# Fitting an antibody to a mixed surface of charged and nonpolar groups

How can a binder cover nonpolar side chains without stranding the charges beside them? Burying hydrocarbon is generally favorable, but stripping water from a charge is costly unless a partner replaces it. An antibody Fv faces this problem on the FimD/PapC C-terminal domain-containing protein from Acinetobacter ursingii.

Target sequence: MPLGAEVVDEQGNIIGMVGQSGQLYVRAENRQGRLKVQWGEQNDQQCYVAYHIDDEALKQPLIRFEQTCQMEQAK

Starting design: VH: QVQLQQSGAELARPGASVKLSCKASGYIYPFFVDNWVKQRTGQGLEWIGEIDPNRLSTYYNEKFKGKATLTADKSSSTAYMQLSSLTSEDSAVYFCTRIVYLFPDGVSQDVYWGQGTLVTVSA VL: QAVVTQESALTTSPGETVTLTCRSSTGAVTTGNYANWVQEKPDHLFTGLIGGTSNRMPGVPARFSGSLIGDKAALTITGAQTEDEAIYFCALHFGRPLVFGGGTKLTVL

Binder residues carry H: for the heavy chain or L: for the light chain, target residues have no prefix, and numbering is sequential along each chain. All structures and outcomes here are computed predictions, not measurements.

## The heavy-chain face around Ile15 and Arg27

How would H:Phe31Trp, in CDR-H1, change engagement with the target?

Result: It weakens predicted engagement, so the starting design stays. Both rings touch Ile15, Gly16, Arg27 and Leu62, but tryptophan trades Met17 for Tyr25 and Val26. Reaching more residues need not mean fitting better.

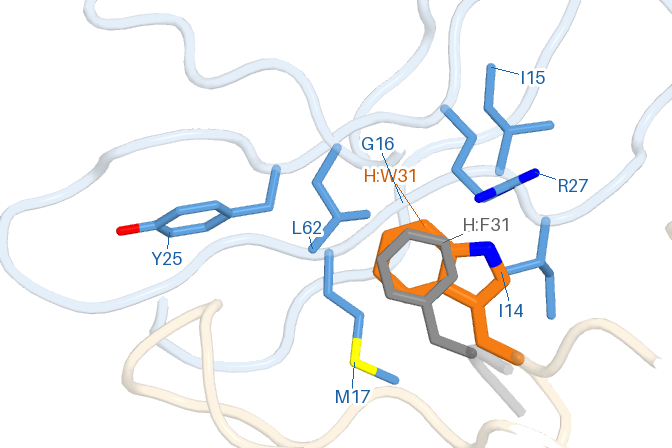
H:Phe31Trp near Ile15, Met17 and Tyr25, with the old side chain gray, the new one orange and target residues blue. Each close-up shows one of several predicted models, with close polar atoms joined by dashes; the description keeps to bonds found in a majority of the models.

Where does a design with H:Tyr101Thr, H:Phe103Ile and H:Asp105Thr, all in CDR-H3, stand against the start?

Result: Far behind in predicted binding, and it is dropped. Originally, H:Tyr101 hydrogen-bonds to Arg27 and touches Leu62, H:Phe103 meets Met17, and the H:Asp105 backbone bonds to Tyr25. The variant cannot be placed reliably, and no single mutation can take the blame.

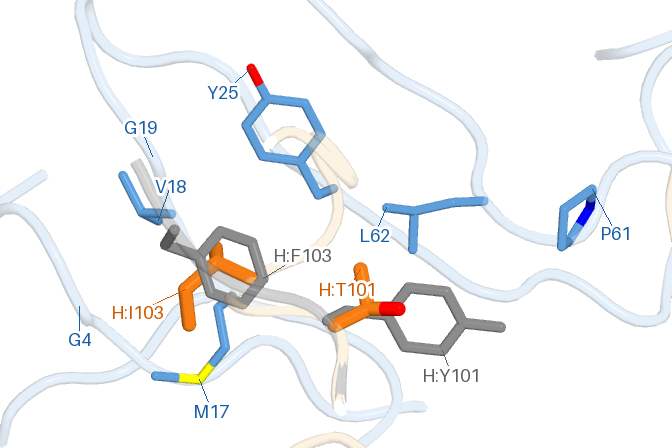
H:Phe103Ile and H:Tyr101Thr, laid onto the earlier design's pose, near Met17, Tyr25 and Leu62.

Does H:Asp52Phe, in CDR-H2, leave affinity unchanged?

Result: No, predicted affinity rises, making this the best design so far. Aspartate sits near the similarly negative Glu29, whereas phenylalanine rests against Ile15 and Arg27. Relieved repulsion and added packing probably outweigh the hydrogen bonds to Arg27 that H:Arg55 and H:Tyr101 lose.

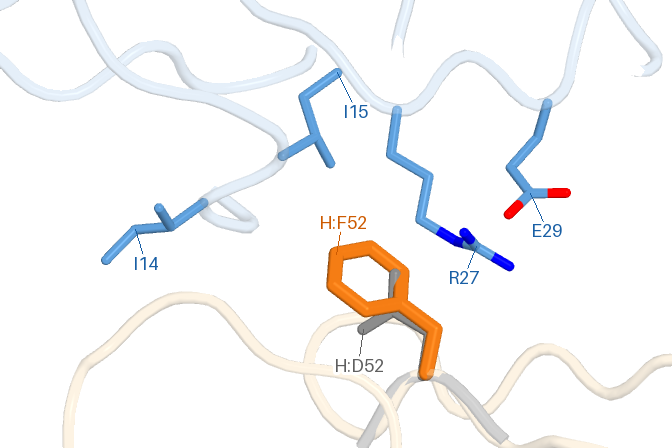
H:Asp52Phe beside Ile15, Arg27 and Glu29.

H:Phe52Leu: keep or toss?

Result: Toss; modelled binding worsens sharply. The ring's contacts with Ile15 and Arg27 give way to an uncertain binding arrangement. Leucine is also uncharged and nonpolar, so phenylalanine's size or flat face seems to matter.

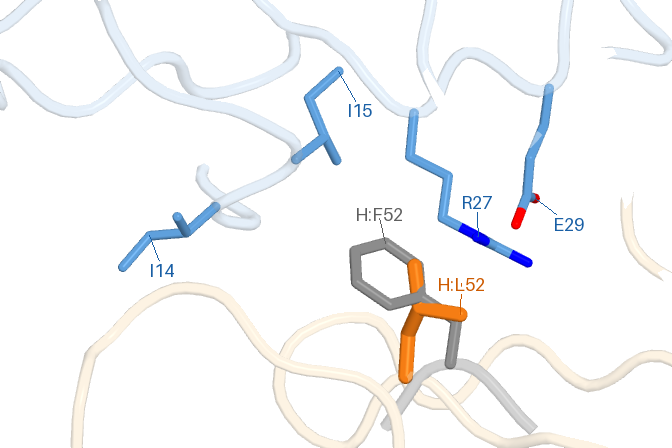
H:Phe52Leu beside Ile15, Arg27 and Glu29.

## CDR-H3 and the loops flanking Arg27

What would H:Pro53Met, H:Pro104Asp and L:Met57Ile together do to engagement?

Result: Predicted engagement is about the same, and they are not adopted. Neither H:53 nor L:57 makes steady contact before or after. H:104 still touches Gln20 and bonds to it backbone to backbone, which either residue can do.

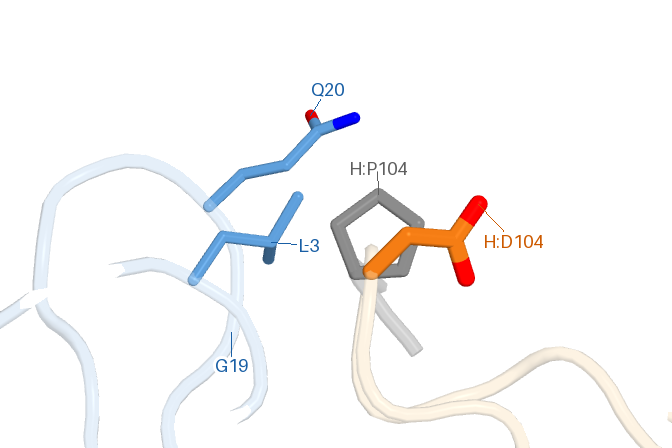
H:Pro104Asp near Leu3, Gly19 and Gln20.

Where does H:Tyr101Met stand relative to the best design so far?

Result: Far behind in computed binding, so tyrosine stays. Its ring lies against Leu62, while the methionine design finds no dependable placement. A flexible chain may be a poor substitute for a rigid aromatic support.

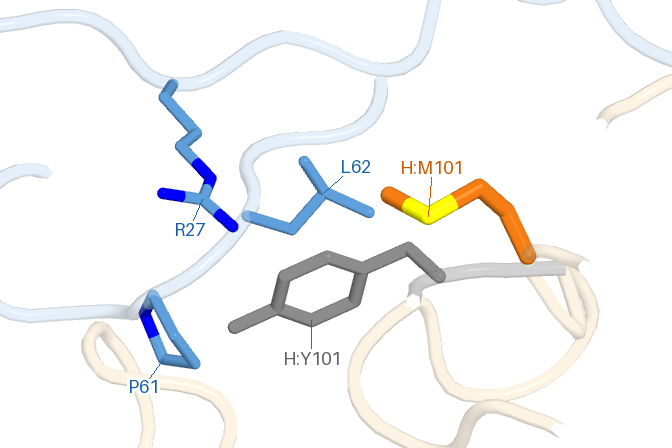
H:Tyr101Met near Arg27, Pro61 and Leu62.

Does H:Glu50Tyr, in CDR-H2, leave affinity unchanged?

Result: No, predicted affinity drops steeply, and glutamate is retained. Tyrosine touches and hydrogen-bonds to Arg27, and H:Tyr101 regains its bond there, but the salt bridge disappears. Arg27 apparently needs a countercharge more than extra neutral partners.

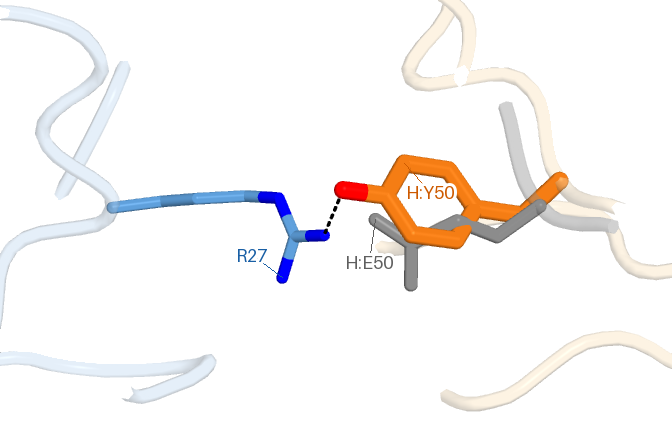
H:Glu50Tyr beside Arg27.

H:Val33Phe, in CDR-H1: keep or toss?

Result: Keep; predicted binding improves. Both side chains contact Arg27, and H:Pro30 now reaches Ile14. An aromatic face may cover arginine's flat, positive end better than small valine can.

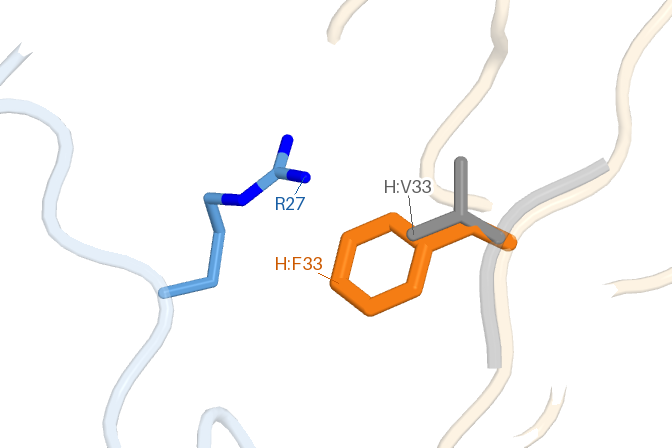
H:Val33Phe beside Arg27.

How would H:Gly106Thr, in CDR-H3, alter engagement?

Result: It weakens modelled engagement and is discarded. Glycine only grazes Tyr25 and Leu62. Threonine settles against Tyr25, but the backbone hydrogen bonds from H:Pro104 to Gln20 and H:Asp105 to Tyr25 vanish. Glycine probably permits a loop shape that a branched residue resists.

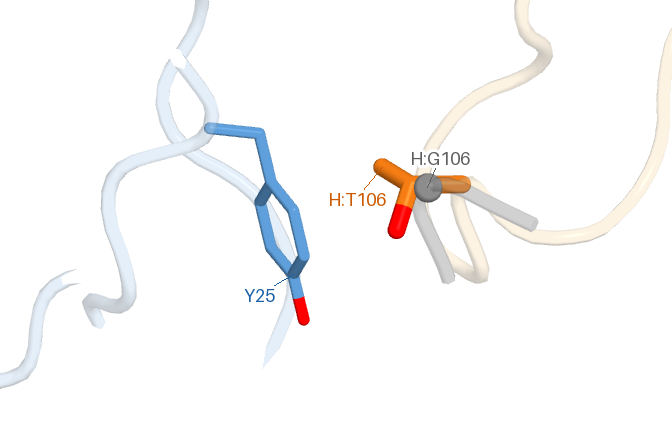
H:Gly106Thr beside Tyr25.

## The charged rim and the light chain

Where does H:Arg55Asn, in CDR-H2, place the binder?

Result: Behind the best design so far in predicted binding, so arginine remains. It forms a salt bridge with Asp9 and lies along Asn13, Ile15 and Glu29. Asparagine retains only Asn13, and H:Pro30 leaves Ile14. Both reach and charge plausibly contribute.

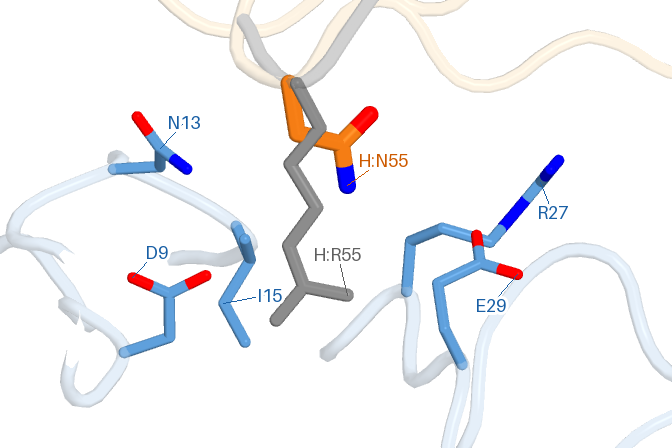
H:Arg55Asn near Asp9, Asn13, Ile15 and Glu29.

Do H:Asn54Tyr, L:Gly95Val and L:Arg96Thr together leave affinity unchanged?

Result: No, expected affinity falls greatly, and the set is rejected. H:54 exchanges a hydrogen bond to the Ile14 backbone for simple packing. In CDR-L3, L:Gly95 skims Lys59 through Pro61, while L:Arg96 pairs with Glu29 and bonds to the backbones of Ala28, Leu58 and Lys59. Neither light-chain replacement holds a steady contact. Losing that polar network is a likely cost, though its share is not isolated.

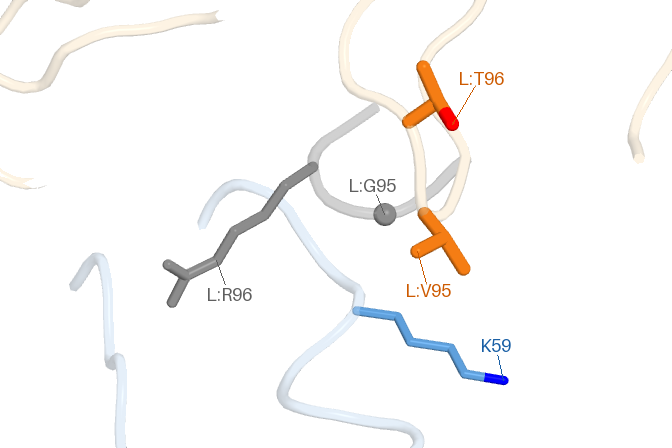
L:Arg96Thr and L:Gly95Val near Lys59, with the old binder laid onto the new pose.

H:Pro30Lys and H:Phe31Trp in CDR-H1, with L:Gly32Asp in CDR-L1: keep or toss?

Result: Keep all three; computed binding improves. Lysine preserves the Ile14 contact and adds a salt bridge to Glu6. Aspartate pairs with Arg64, where glycine has no steady partner. Tryptophan adds Ile14 and Met17 to the ring's contacts. Complementary charges may explain the gain, but the mutations arrive together.

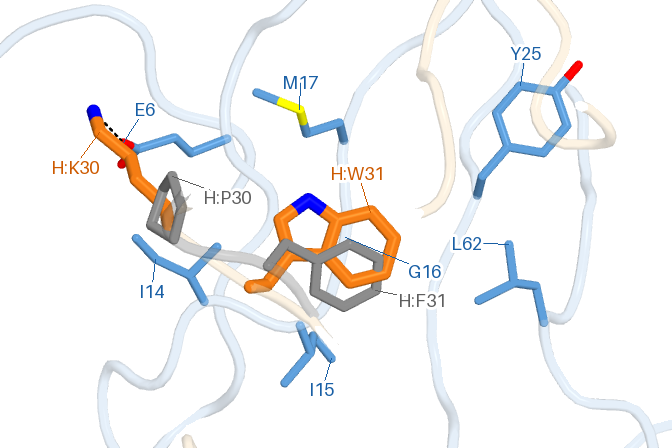
H:Phe31Trp and H:Pro30Lys near Glu6, Ile14 and Met17.

How would L:Phe94Leu, in CDR-L3, change engagement?

Result: Predicted engagement is essentially unchanged, and phenylalanine stays. Neither residue consistently meets the target, and a new contact between L:His93 and Pro61 brings no evident benefit.

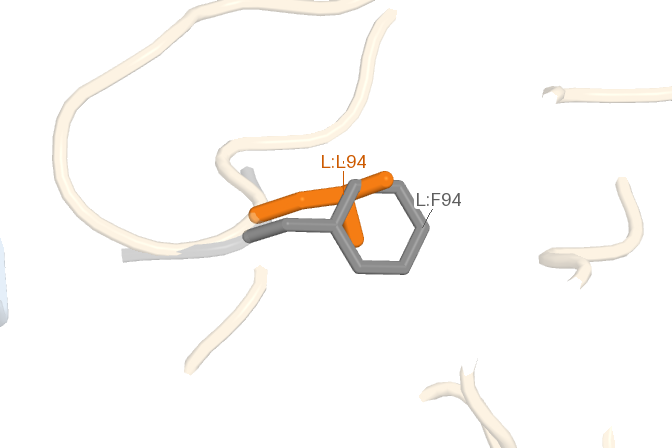
L:Phe94Leu, with no target residue close enough to be drawn.

## Loop contacts along the target's strands

Where does H:Pro104Asp alone stand against the best design so far?

Result: About level in predicted binding, so proline is kept. Aspartate loses the packing against Gln20 but preserves the backbone hydrogen bond, again suggesting that the main chain matters most here.

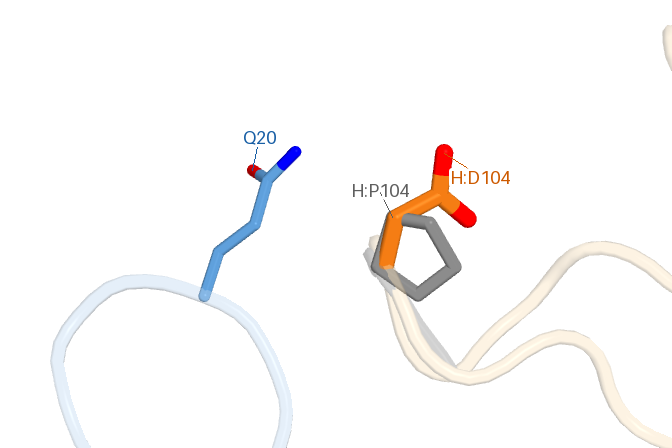
H:Pro104Asp beside Gln20.

Do H:Lys30Thr, H:Tyr101Met and L:Arg96Asp leave affinity unchanged?

Result: No, predicted affinity plunges, and none is kept. No reliable complex emerges. The mutations remove the Glu6 partner, take the ring from Leu62 and reverse the charge that pairs with Glu29. H:Tyr101Met is very damaging alone in an earlier design, so the others' costs remain uncertain.

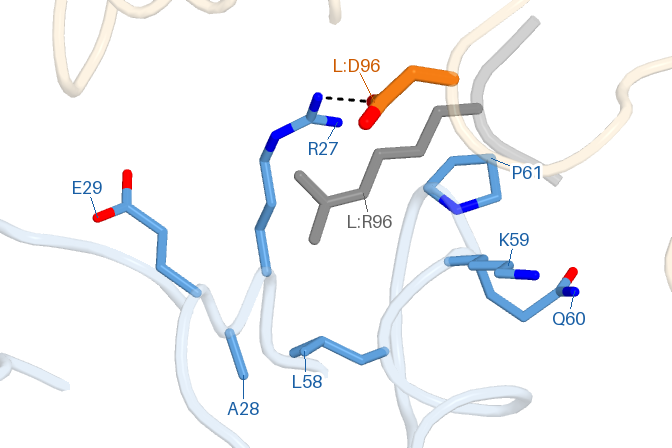
L:Arg96Asp near Arg27, Glu29 and Lys59.

H:Phe33Trp, H:Phe103Ile and L:Gly95Asn: keep or toss?

Result: Either, since modelled binding barely moves; the best design so far stands. Tryptophan still covers Arg27. Isoleucine holds Leu3 and Met17 while trading Gly4 for Gly19 and Tyr25, and asparagine leans on Lys59. As a group, these replacements appear tolerated.

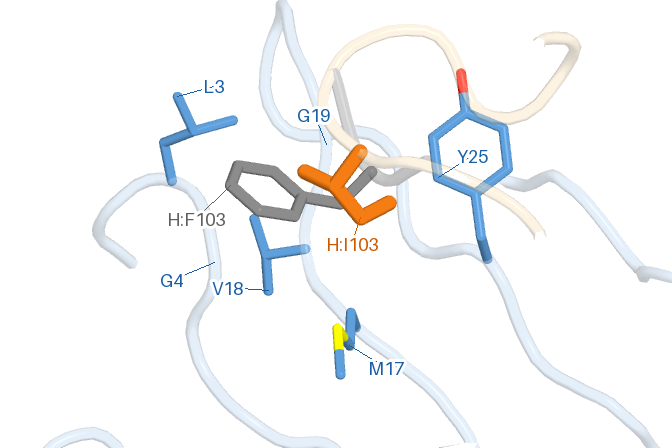
H:Phe103Ile near Leu3, Met17, Gly19 and Tyr25.

How would the reversal H:Phe33Val affect engagement?

Result: It greatly weakens predicted engagement, so phenylalanine remains. Valine still touches Arg27, and H:Trp31 now does too, so the contacts alone do not explain the drop. Taken together, the mutations at H:33 suggest a preference for an aromatic ring.

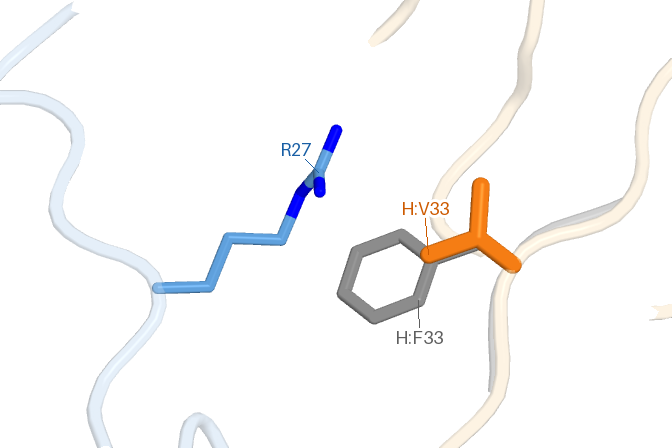
H:Phe33Val beside Arg27.

Where does the reversal H:Trp31Phe stand?

Result: Roughly level in computed binding, and tryptophan is retained. Phenylalanine contacts Arg27 instead of Ile14, and the salt bridge from L:Asp32 to Arg64 is lost. Tryptophan therefore seems not to drive the earlier joint gain, and that bridge may be dispensable.

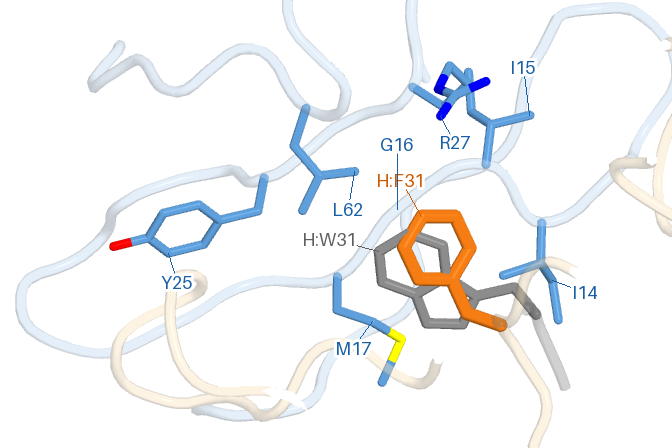
H:Trp31Phe near Ile14, Met17, Arg27 and Leu62.

## The whole interface

The best design overall carries H:Pro30Lys, H:Phe31Trp, H:Val33Phe, H:Asp52Phe and L:Gly32Asp. It is predicted to bind far better than the start, with a confidently modelled interface.

Final design: VH: QVQLQQSGAELARPGASVKLSCKASGYIYKWFFDNWVKQRTGQGLEWIGEIFPNRLSTYYNEKFKGKATLTADKSSSTAYMQLSSLTSEDSAVYFCTRIVYLFPDGVSQDVYWGQGTLVTVSA VL: QAVVTQESALTTSPGETVTLTCRSSTGAVTTDNYANWVQEKPDHLFTGLIGGTSNRMPGVPARFSGSLIGDKAALTITGAQTEDEAIYFCALHFGRPLVFGGGTKLTVL

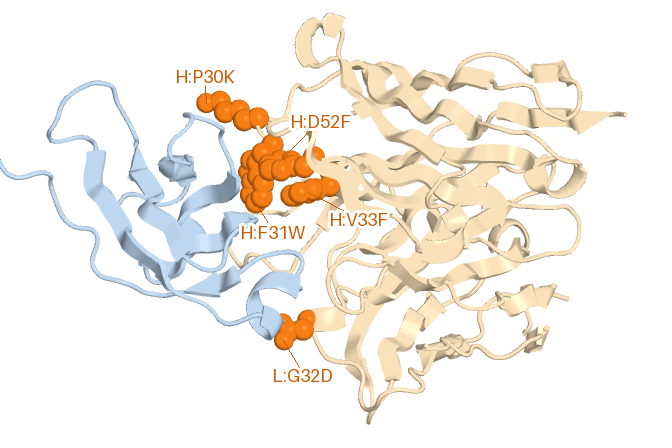
The final complex, with the target pale blue, the binder pale orange and side chains that differ from the start as orange spheres.

What does this target want from a binder? The predictions favor surrounding Arg27 with a negative charge at H:50 and aromatic rings at H:33 and H:52, while H:Tyr101 rests on Leu62. At the rim, they favor long, positive side chains: H:Arg55 facing Asp9 and, on evidence from combined mutations only, L:Arg96 facing Glu29 and H:Lys30 facing Glu6. Glycine at H:106 appears to preserve the backbone bonds to Gln20 and Tyr25.

There is more latitude at H:104 and L:94, and the choice of ring at H:31 depends on the surrounding design. The predictions argue against placing an acid at H:52 beside Glu29, replacing the central rings with aliphatic chains, or gaining packing at the expense of the Arg27 salt bridge or the CDR-H3 backbone bonds.